The binder covered a largely nonpolar surface of the ADP-ribosyl cyclase/cyclic ADP-ribose hydrolase from Vitis, where helix met strands, bordered by polar and charged loop residues.

Target sequence: MASTSICRASSTSSNPRSYDVFLSFRGGDTRKNFTDHLYTTLATHGIHTFRDDEELEKGGDIAADLSRAIEESRIFIIIFSKNYAYSRWCLNELLKIIECMTRKESMVVPIFYHVPPRDVRNQSGSFDDAFTFHEKDADQKKKEMVEKWRIALTKAANISGWHVENQ

The starting design, an 84-residue minibinder: MVEQARKYLNELLARLKGLSPKNYKKVEKIIEDALKDMEEVAKSMPPGPDSDILSILPTSLALLKISEAIEQDKKEKAEKAKKQ

Backbone model:
């Protein structure tokens, strides 16, 4: 087993803990109707997939595991949904994913699950509602974080992706 | 369905013009094969979440192969630089 450190280590040898795909999603919005099916489909086709289920309680040690999974993943599938941007966990995860994309040329696949891509790109619709929530009584430090979140959403939504609508 | 994958993969290919000619041609083939496979599947599937997943899966498989080609291209360039 290759024992390389995350991010600093060579990726020349296979690492059983490496992930092919990292799924970023808001569990309450998508888990039962889309994300579990996508996960199962990927996994049964031999694609080693990390499913970050933010519905579970997250502590400091879980956050380190999340950071490692992001650094060890080749493809990031981001499932944007109505309540995605209400979650600080999802937004902070997105920041890390976009940083990996810029630094390591990791590949990002956006899925717009029952949200128009423009709402993610411009933070309008339900995404505007979420940022109104985050900006309430924000001090300068929080305003800077909010701006980083907005930039990351726009970067992700400028990548052509899948707009899943229906029914 | 296939059109979303085609747009994604062609935009990716455009960003990979810096690959060596050999590796660029390999990526073109990976994309061509994936789109062909998706077109065959799309003929038999009704629209819906399942059909979207069936284009996301072949795209993901292609991206893994493309990632390997990019890593190989980087290794080949690094090996040439060491010989200098």

Binder helix 1 lay against target S160 and W162, while helix 3 reached from target H37 across I47 to R74. All structures and changes in binding were computed, not measured. Each design was made from, and compared with, the best so far, called the incumbent.

## Design 1

The Y8M, I53L, S67Q mutant looked like a large step backward in predicted binding. Binder Y8 had hydrogen-bonded to the target's V108 backbone; methionine kept some packing but lost that bond. Binder L53 retained target H37 and L38 but gave up F34 and T41, while Q67 settled against target M107.

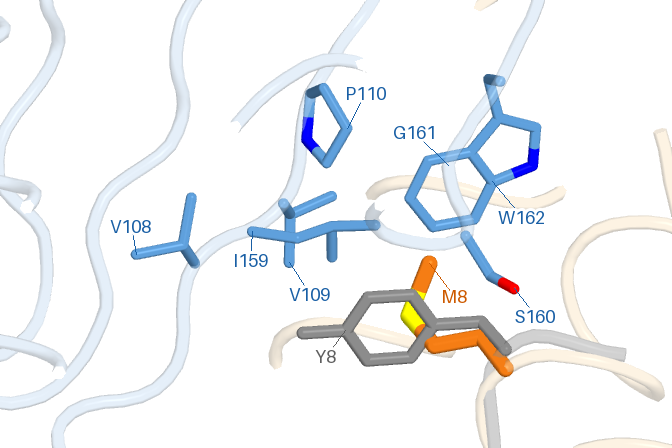
Y8M, with the old side chain gray, the new one orange, and target residues including V108 and W162 blue. Dashes in these pictures mark polar contacts in a single prediction; only those that persist from model to model count as bonds in the text.

## Design 2

K7R, T59V and L63Y pushed predicted binding sharply downward. The original residues had rested on target S160, W162 and the I75/M107 pair, respectively. No reliable pose emerged, so crowding by tyrosine was only a possibility.

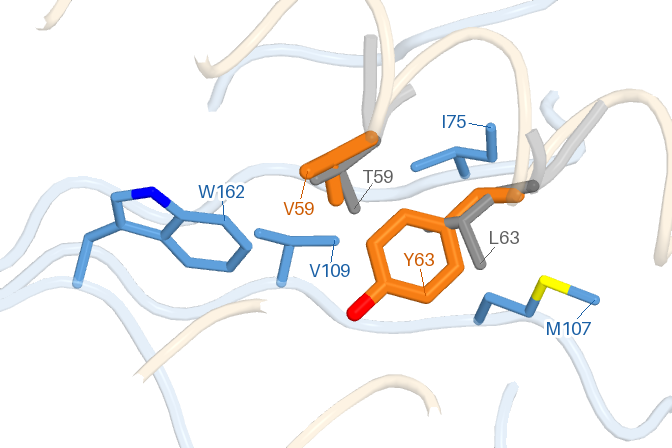
L63Y and T59V overlaid on the incumbent's pose, near target I75, M107 and W162.

## Design 3

Predicted affinity after Y8F, I56A and E68N was greatly reduced, and the binder's placement became uncertain. Phenylalanine lacked the hydroxyl for bonding to target V108, and alanine probably left a gap beside target I111 and W162. Binder E68 had only grazed target R74.

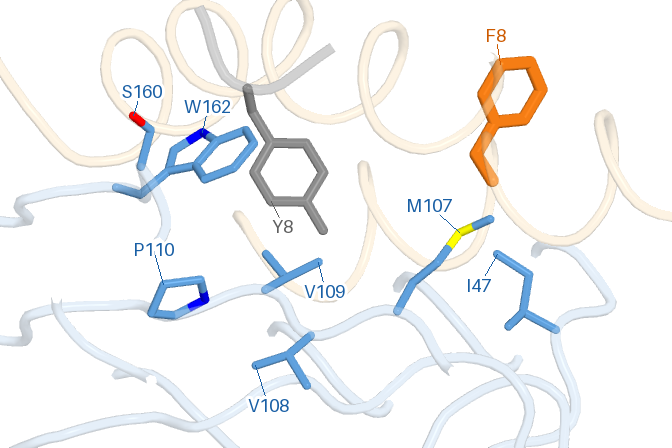
Y8F overlaid on the incumbent's pose, near target V108 and W162.

## Design 4

The computed effect of E11Q, P49L and L63V was strongly detrimental. Binder E11 had hydrogen-bonded to target S160, while P49 had scarcely met target F34. Valine may have been too short to replace leucine against target I75 and M107, but no dependable structure showed this.

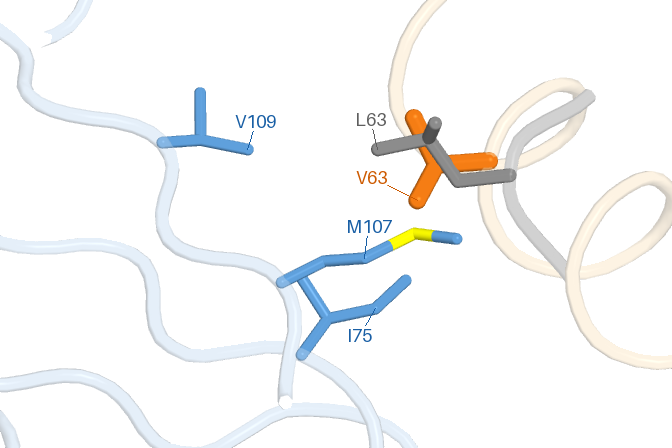
L63V with target I75, M107 and V109.

## Design 5

Incorporating K7A, S55V and L63N was predicted to reduce affinity greatly, leaving no trustworthy pose. Alanine shortened a side chain that had touched target S160, valine could not repeat serine's hydrogen bond to target W162, and asparagine brought polarity to a nonpolar contact.

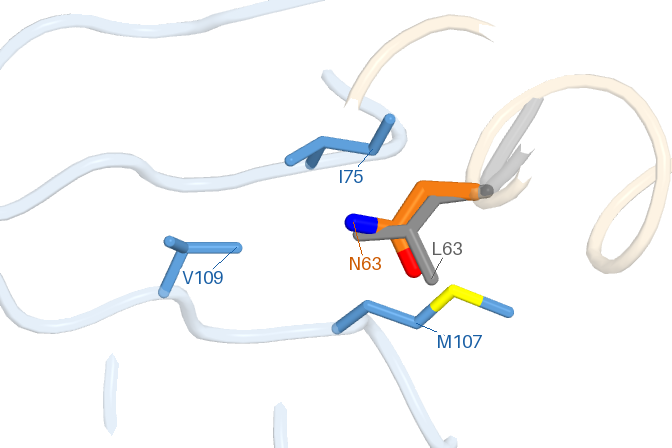
L63N overlaid on the incumbent's pose, near target I75 and M107.

## Design 6

With I53N, I56E and I70V, modelled binding worsened greatly, and no clear arrangement emerged. Binder I53 and I56 had covered nonpolar target residues including F34, L38 and I111, where burying an amide or a charge would probably be costly. Binder I70 had been peripheral.

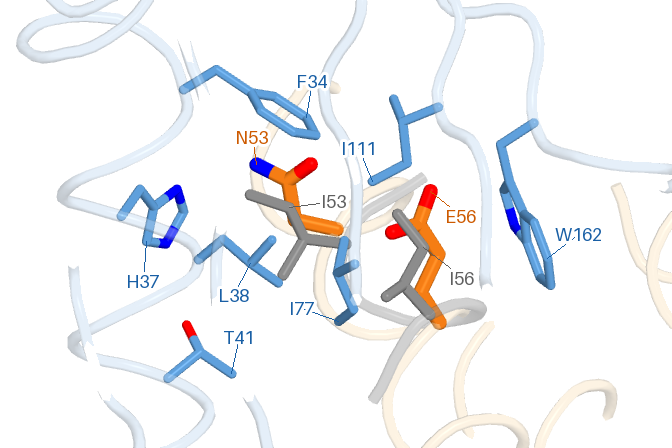
I53N and I56E overlaid on the incumbent's pose, near target F34, L38 and I111.

## Design 7

The P49A, L64T, K74E mutant looked like a step backward in the prediction, and it docked differently. Binder L64 had nestled among target D20, I47, R74 and I75, whereas T64 met target F34, and A49 lay near target R74. Reversing the charge of binder K74 removed its salt bridge to target E105.

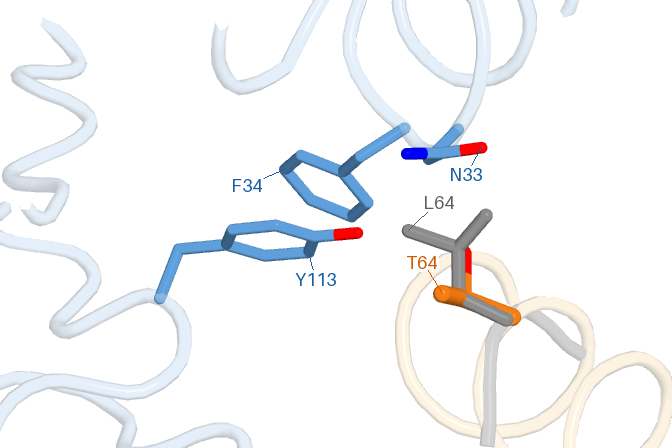
L64T near target N33, F34 and Y113, with the old binder overlaid on the new pose.

## Design 8

E11T, S60A and E68Y drove expected binding steeply downward, with no settled pose. Threonine may have fallen short of target S160, the hydrogen-bond partner of binder E11. Binder S60 and E68 had made only glancing contacts, which explained little.

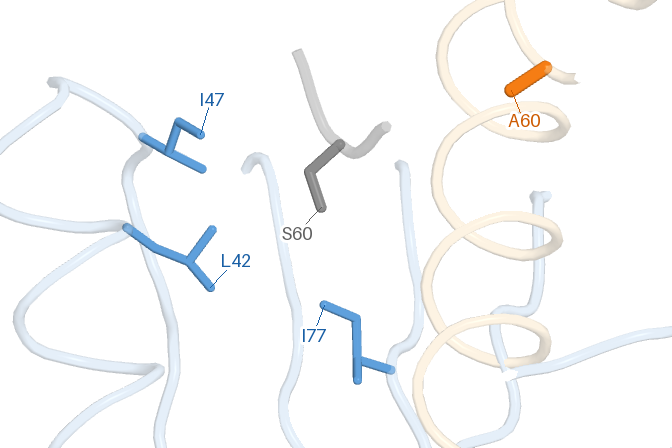
S60A overlaid on the incumbent's pose, near target L42, I47 and I77.

## Design 9

Computed affinity after Y8K, I56L and I70V was much reduced. The binder shifted, leaving K8 and V70 without steady partners and L56 against target L42 and H45 instead of I111 and W162. Lysine plausibly suited the tyrosine's largely nonpolar site poorly.

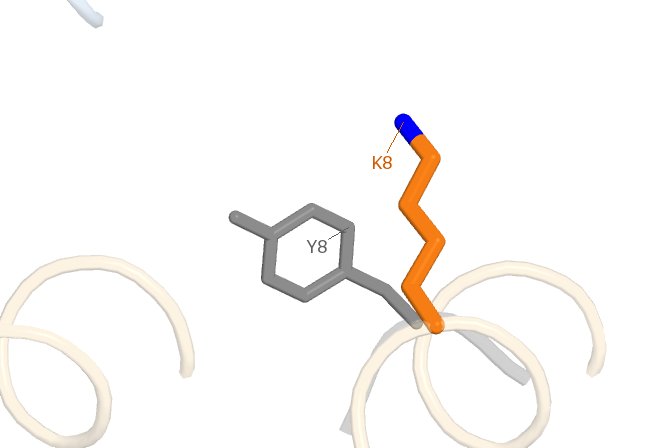
Y8K, with the old binder overlaid on the new pose and no target residue close enough to draw.

## Design 10

The predicted effect of I56V, I70E and E71L was severely detrimental, and the pose was unresolved. Valine offered less bulk to target I111 and W162, glutamate put a like charge near target E105, and leucine could not keep the salt bridge to target R74. Any of these might have contributed.

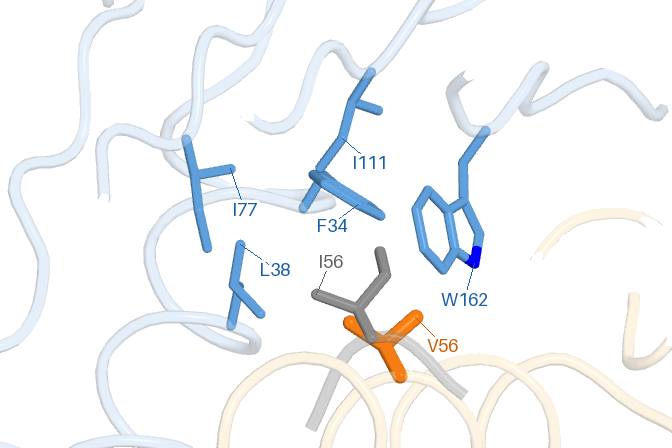
I56V overlaid on the incumbent's pose, near target L38, I111 and W162.

## Design 11

Incorporating Q4N, E71D and K74L was expected to cut affinity sharply, and yielded no convincing complex. The shorter binder N4 and D71 may have failed to reach the target's H163 backbone and R74, respectively, while leucine could not pair with target E105.

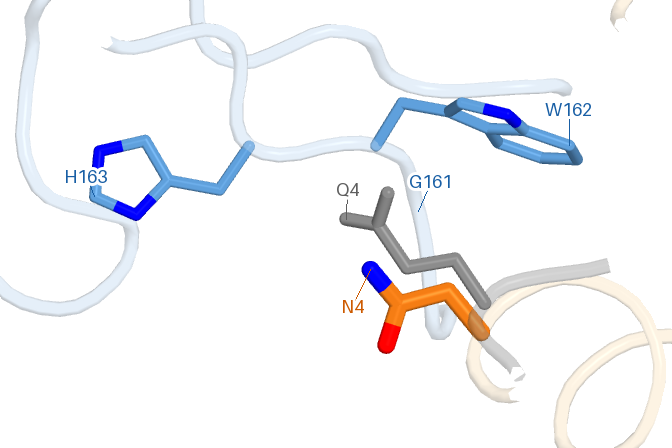
Q4N overlaid on the incumbent's pose, near target W162 and H163.

## Design 12

With S55Y, S67D and E68D, predicted binding improved greatly. Binder positions 67 and 68 had only brushed target R74; now both aspartates formed salt bridges with it, and D67 also paired with target R17. The binder's L64 backbone gained a hydrogen bond to the same R74.

Binder Y55 lost serine's hydrogen bond to target W162, so charge pairing seemed the likelier source of the gain, although no substitution was tested alone. All three passed into the new incumbent.

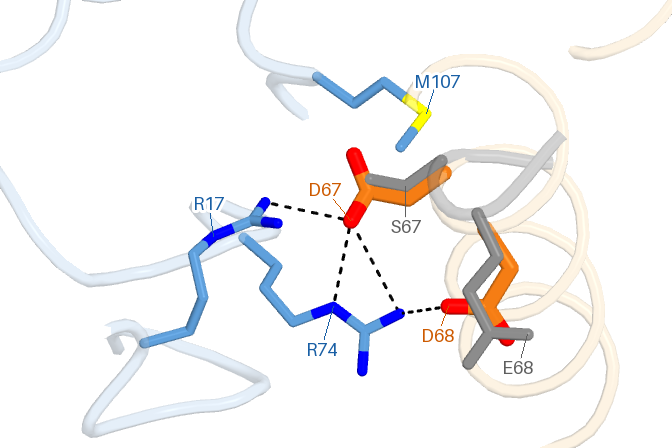
S67D and E68D with target R17, R74 and M107.

## Design 13

The L61I, L63F, L64Y mutant looked like a major setback in computed binding and could not be placed reliably. The three leucines had together covered target I47, I75 and M107. Their replacements remained largely hydrophobic, suggesting that shape mattered here too.

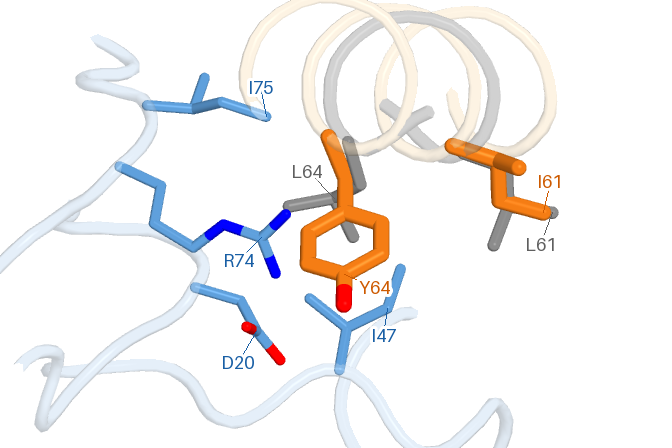
L64Y and L61I overlaid on the incumbent's pose, near target D20, I47, R74 and I75.

## Design 14

Y8L, D67K and D68E pushed modelled binding far downward. Leucine lost the hydrogen bond to target V108, lysine set a positive charge against target R74, and glutamate found no lasting contact. A salt bridge from binder E71 to target R74 apparently could not replace those of the aspartates.

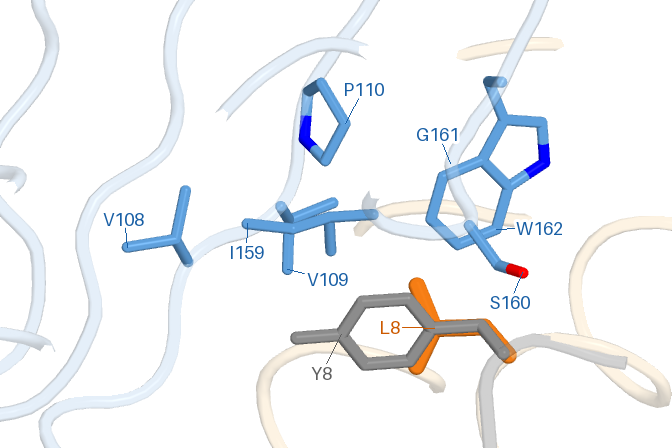
Y8L with target V108, V109, S160 and W162.

## Design 15

Predicted affinity after Q4E, A5G and I56F was improved. In the incumbent, I56 had touched target L38 and I111; phenylalanine kept both and also reached W162, plausibly filling the hydrophobic site better.

Binder E4 preserved glutamine's contacts. G5 largely withdrew from target W162, while the binder's M1 backbone gained a hydrogen bond to that tryptophan. The contributions could not be separated, and all three substitutions were carried forward.

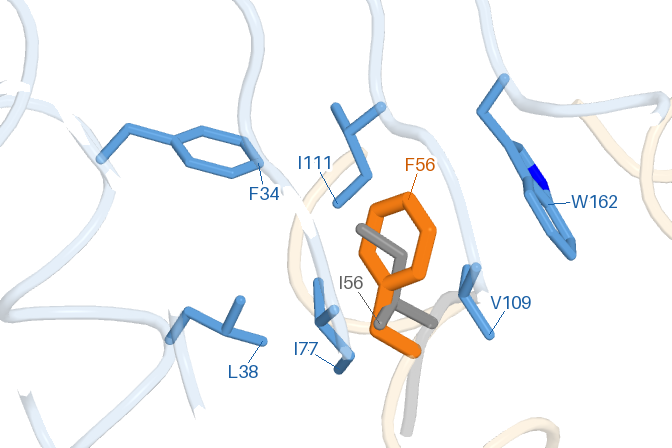
I56F with target L38, I111 and W162.

## Design 16

The computed effect of L57V, L61Y and D67E was roughly neutral. Valine kept target H45 but lost T41, tyrosine added a hydrogen bond to the target's H45 backbone, and glutamate maintained the salt bridge to target R74. Gains and losses may have cancelled, and the incumbent stayed.

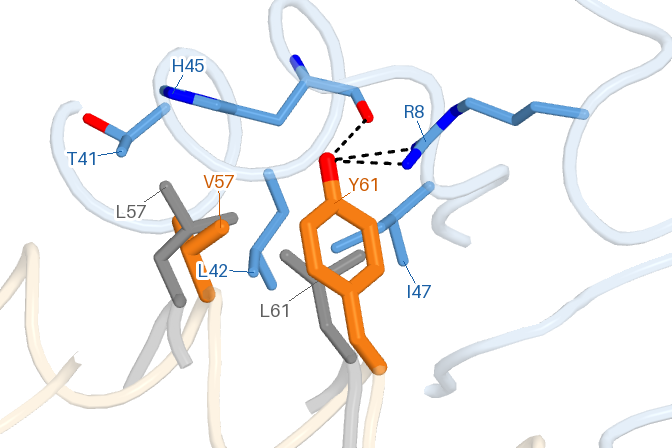
L57V and L61Y with target T41, H45 and I47.

## Design 17

Incorporating M1F, Y8A and P49Y was predicted to weaken binding greatly. Alanine lost the hydrogen bond to target V108 and the packing against V108, V109 and I159. Binder F1 reached target V164 but no longer hydrogen-bonded to W162, and Y49 gave up proline's contact with target Q167.

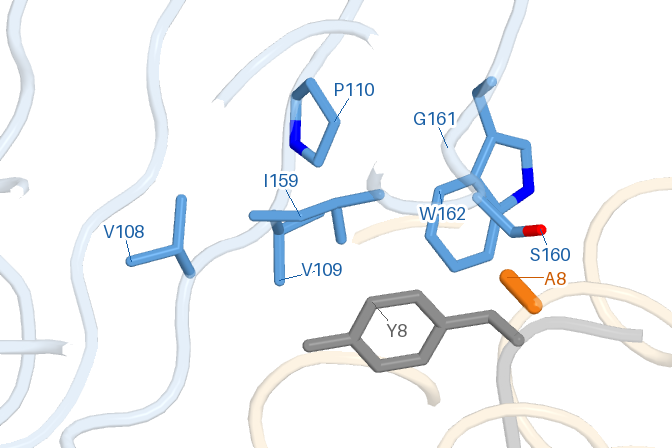
Y8A with target V108, V109, I159 and W162.

## What the predictions favored

The best was design 15, which carried Q4E, A5G, S55Y, I56F, S67D and E68D and was predicted to bind far better than the start.

Its sequence: MVEEGRKYLNELLARLKGLSPKNYKKVEKIIEDALKDMEEVAKSMPPGPDSDILYFLPTSLALLKIDDAIEQDKKEKAEKAKKQ

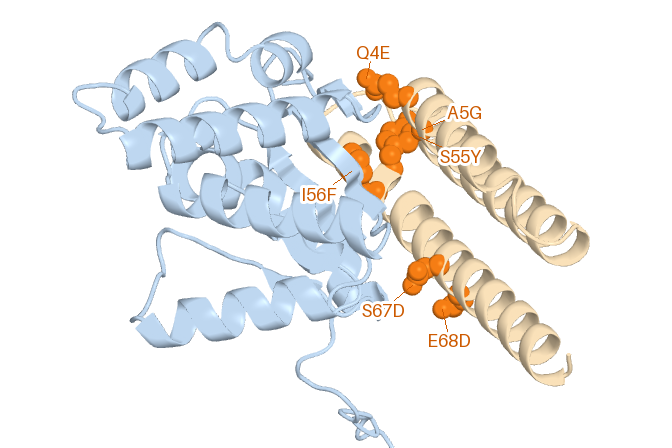
The final complex, with the target pale blue, the binder pale orange, and side chains differing from the start as orange spheres.

Because substitutions always came in groups, preferences at single positions remained inferences. On binder helix 1, the predictions favored tyrosine at 8, packed against target V109, I159 and W162 and bonded to the V108 backbone. Every design that replaced it fared far worse.

On helix 3, they favored a hydrophobic face: isoleucine at 53, phenylalanine at 56 against target L38, I111 and W162, and leucines at 63 and 64 over target I75. Beside this face, they favored an acidic residue at 67 and aspartate at 68, paired with target R74. Binder positions 55, 57 and 61 appeared more tolerant.

The predictions disfavored designs with small or charged residues at binder position 56, polarity at 53, any tested replacement of L63 or L64, or a positive charge facing target R74.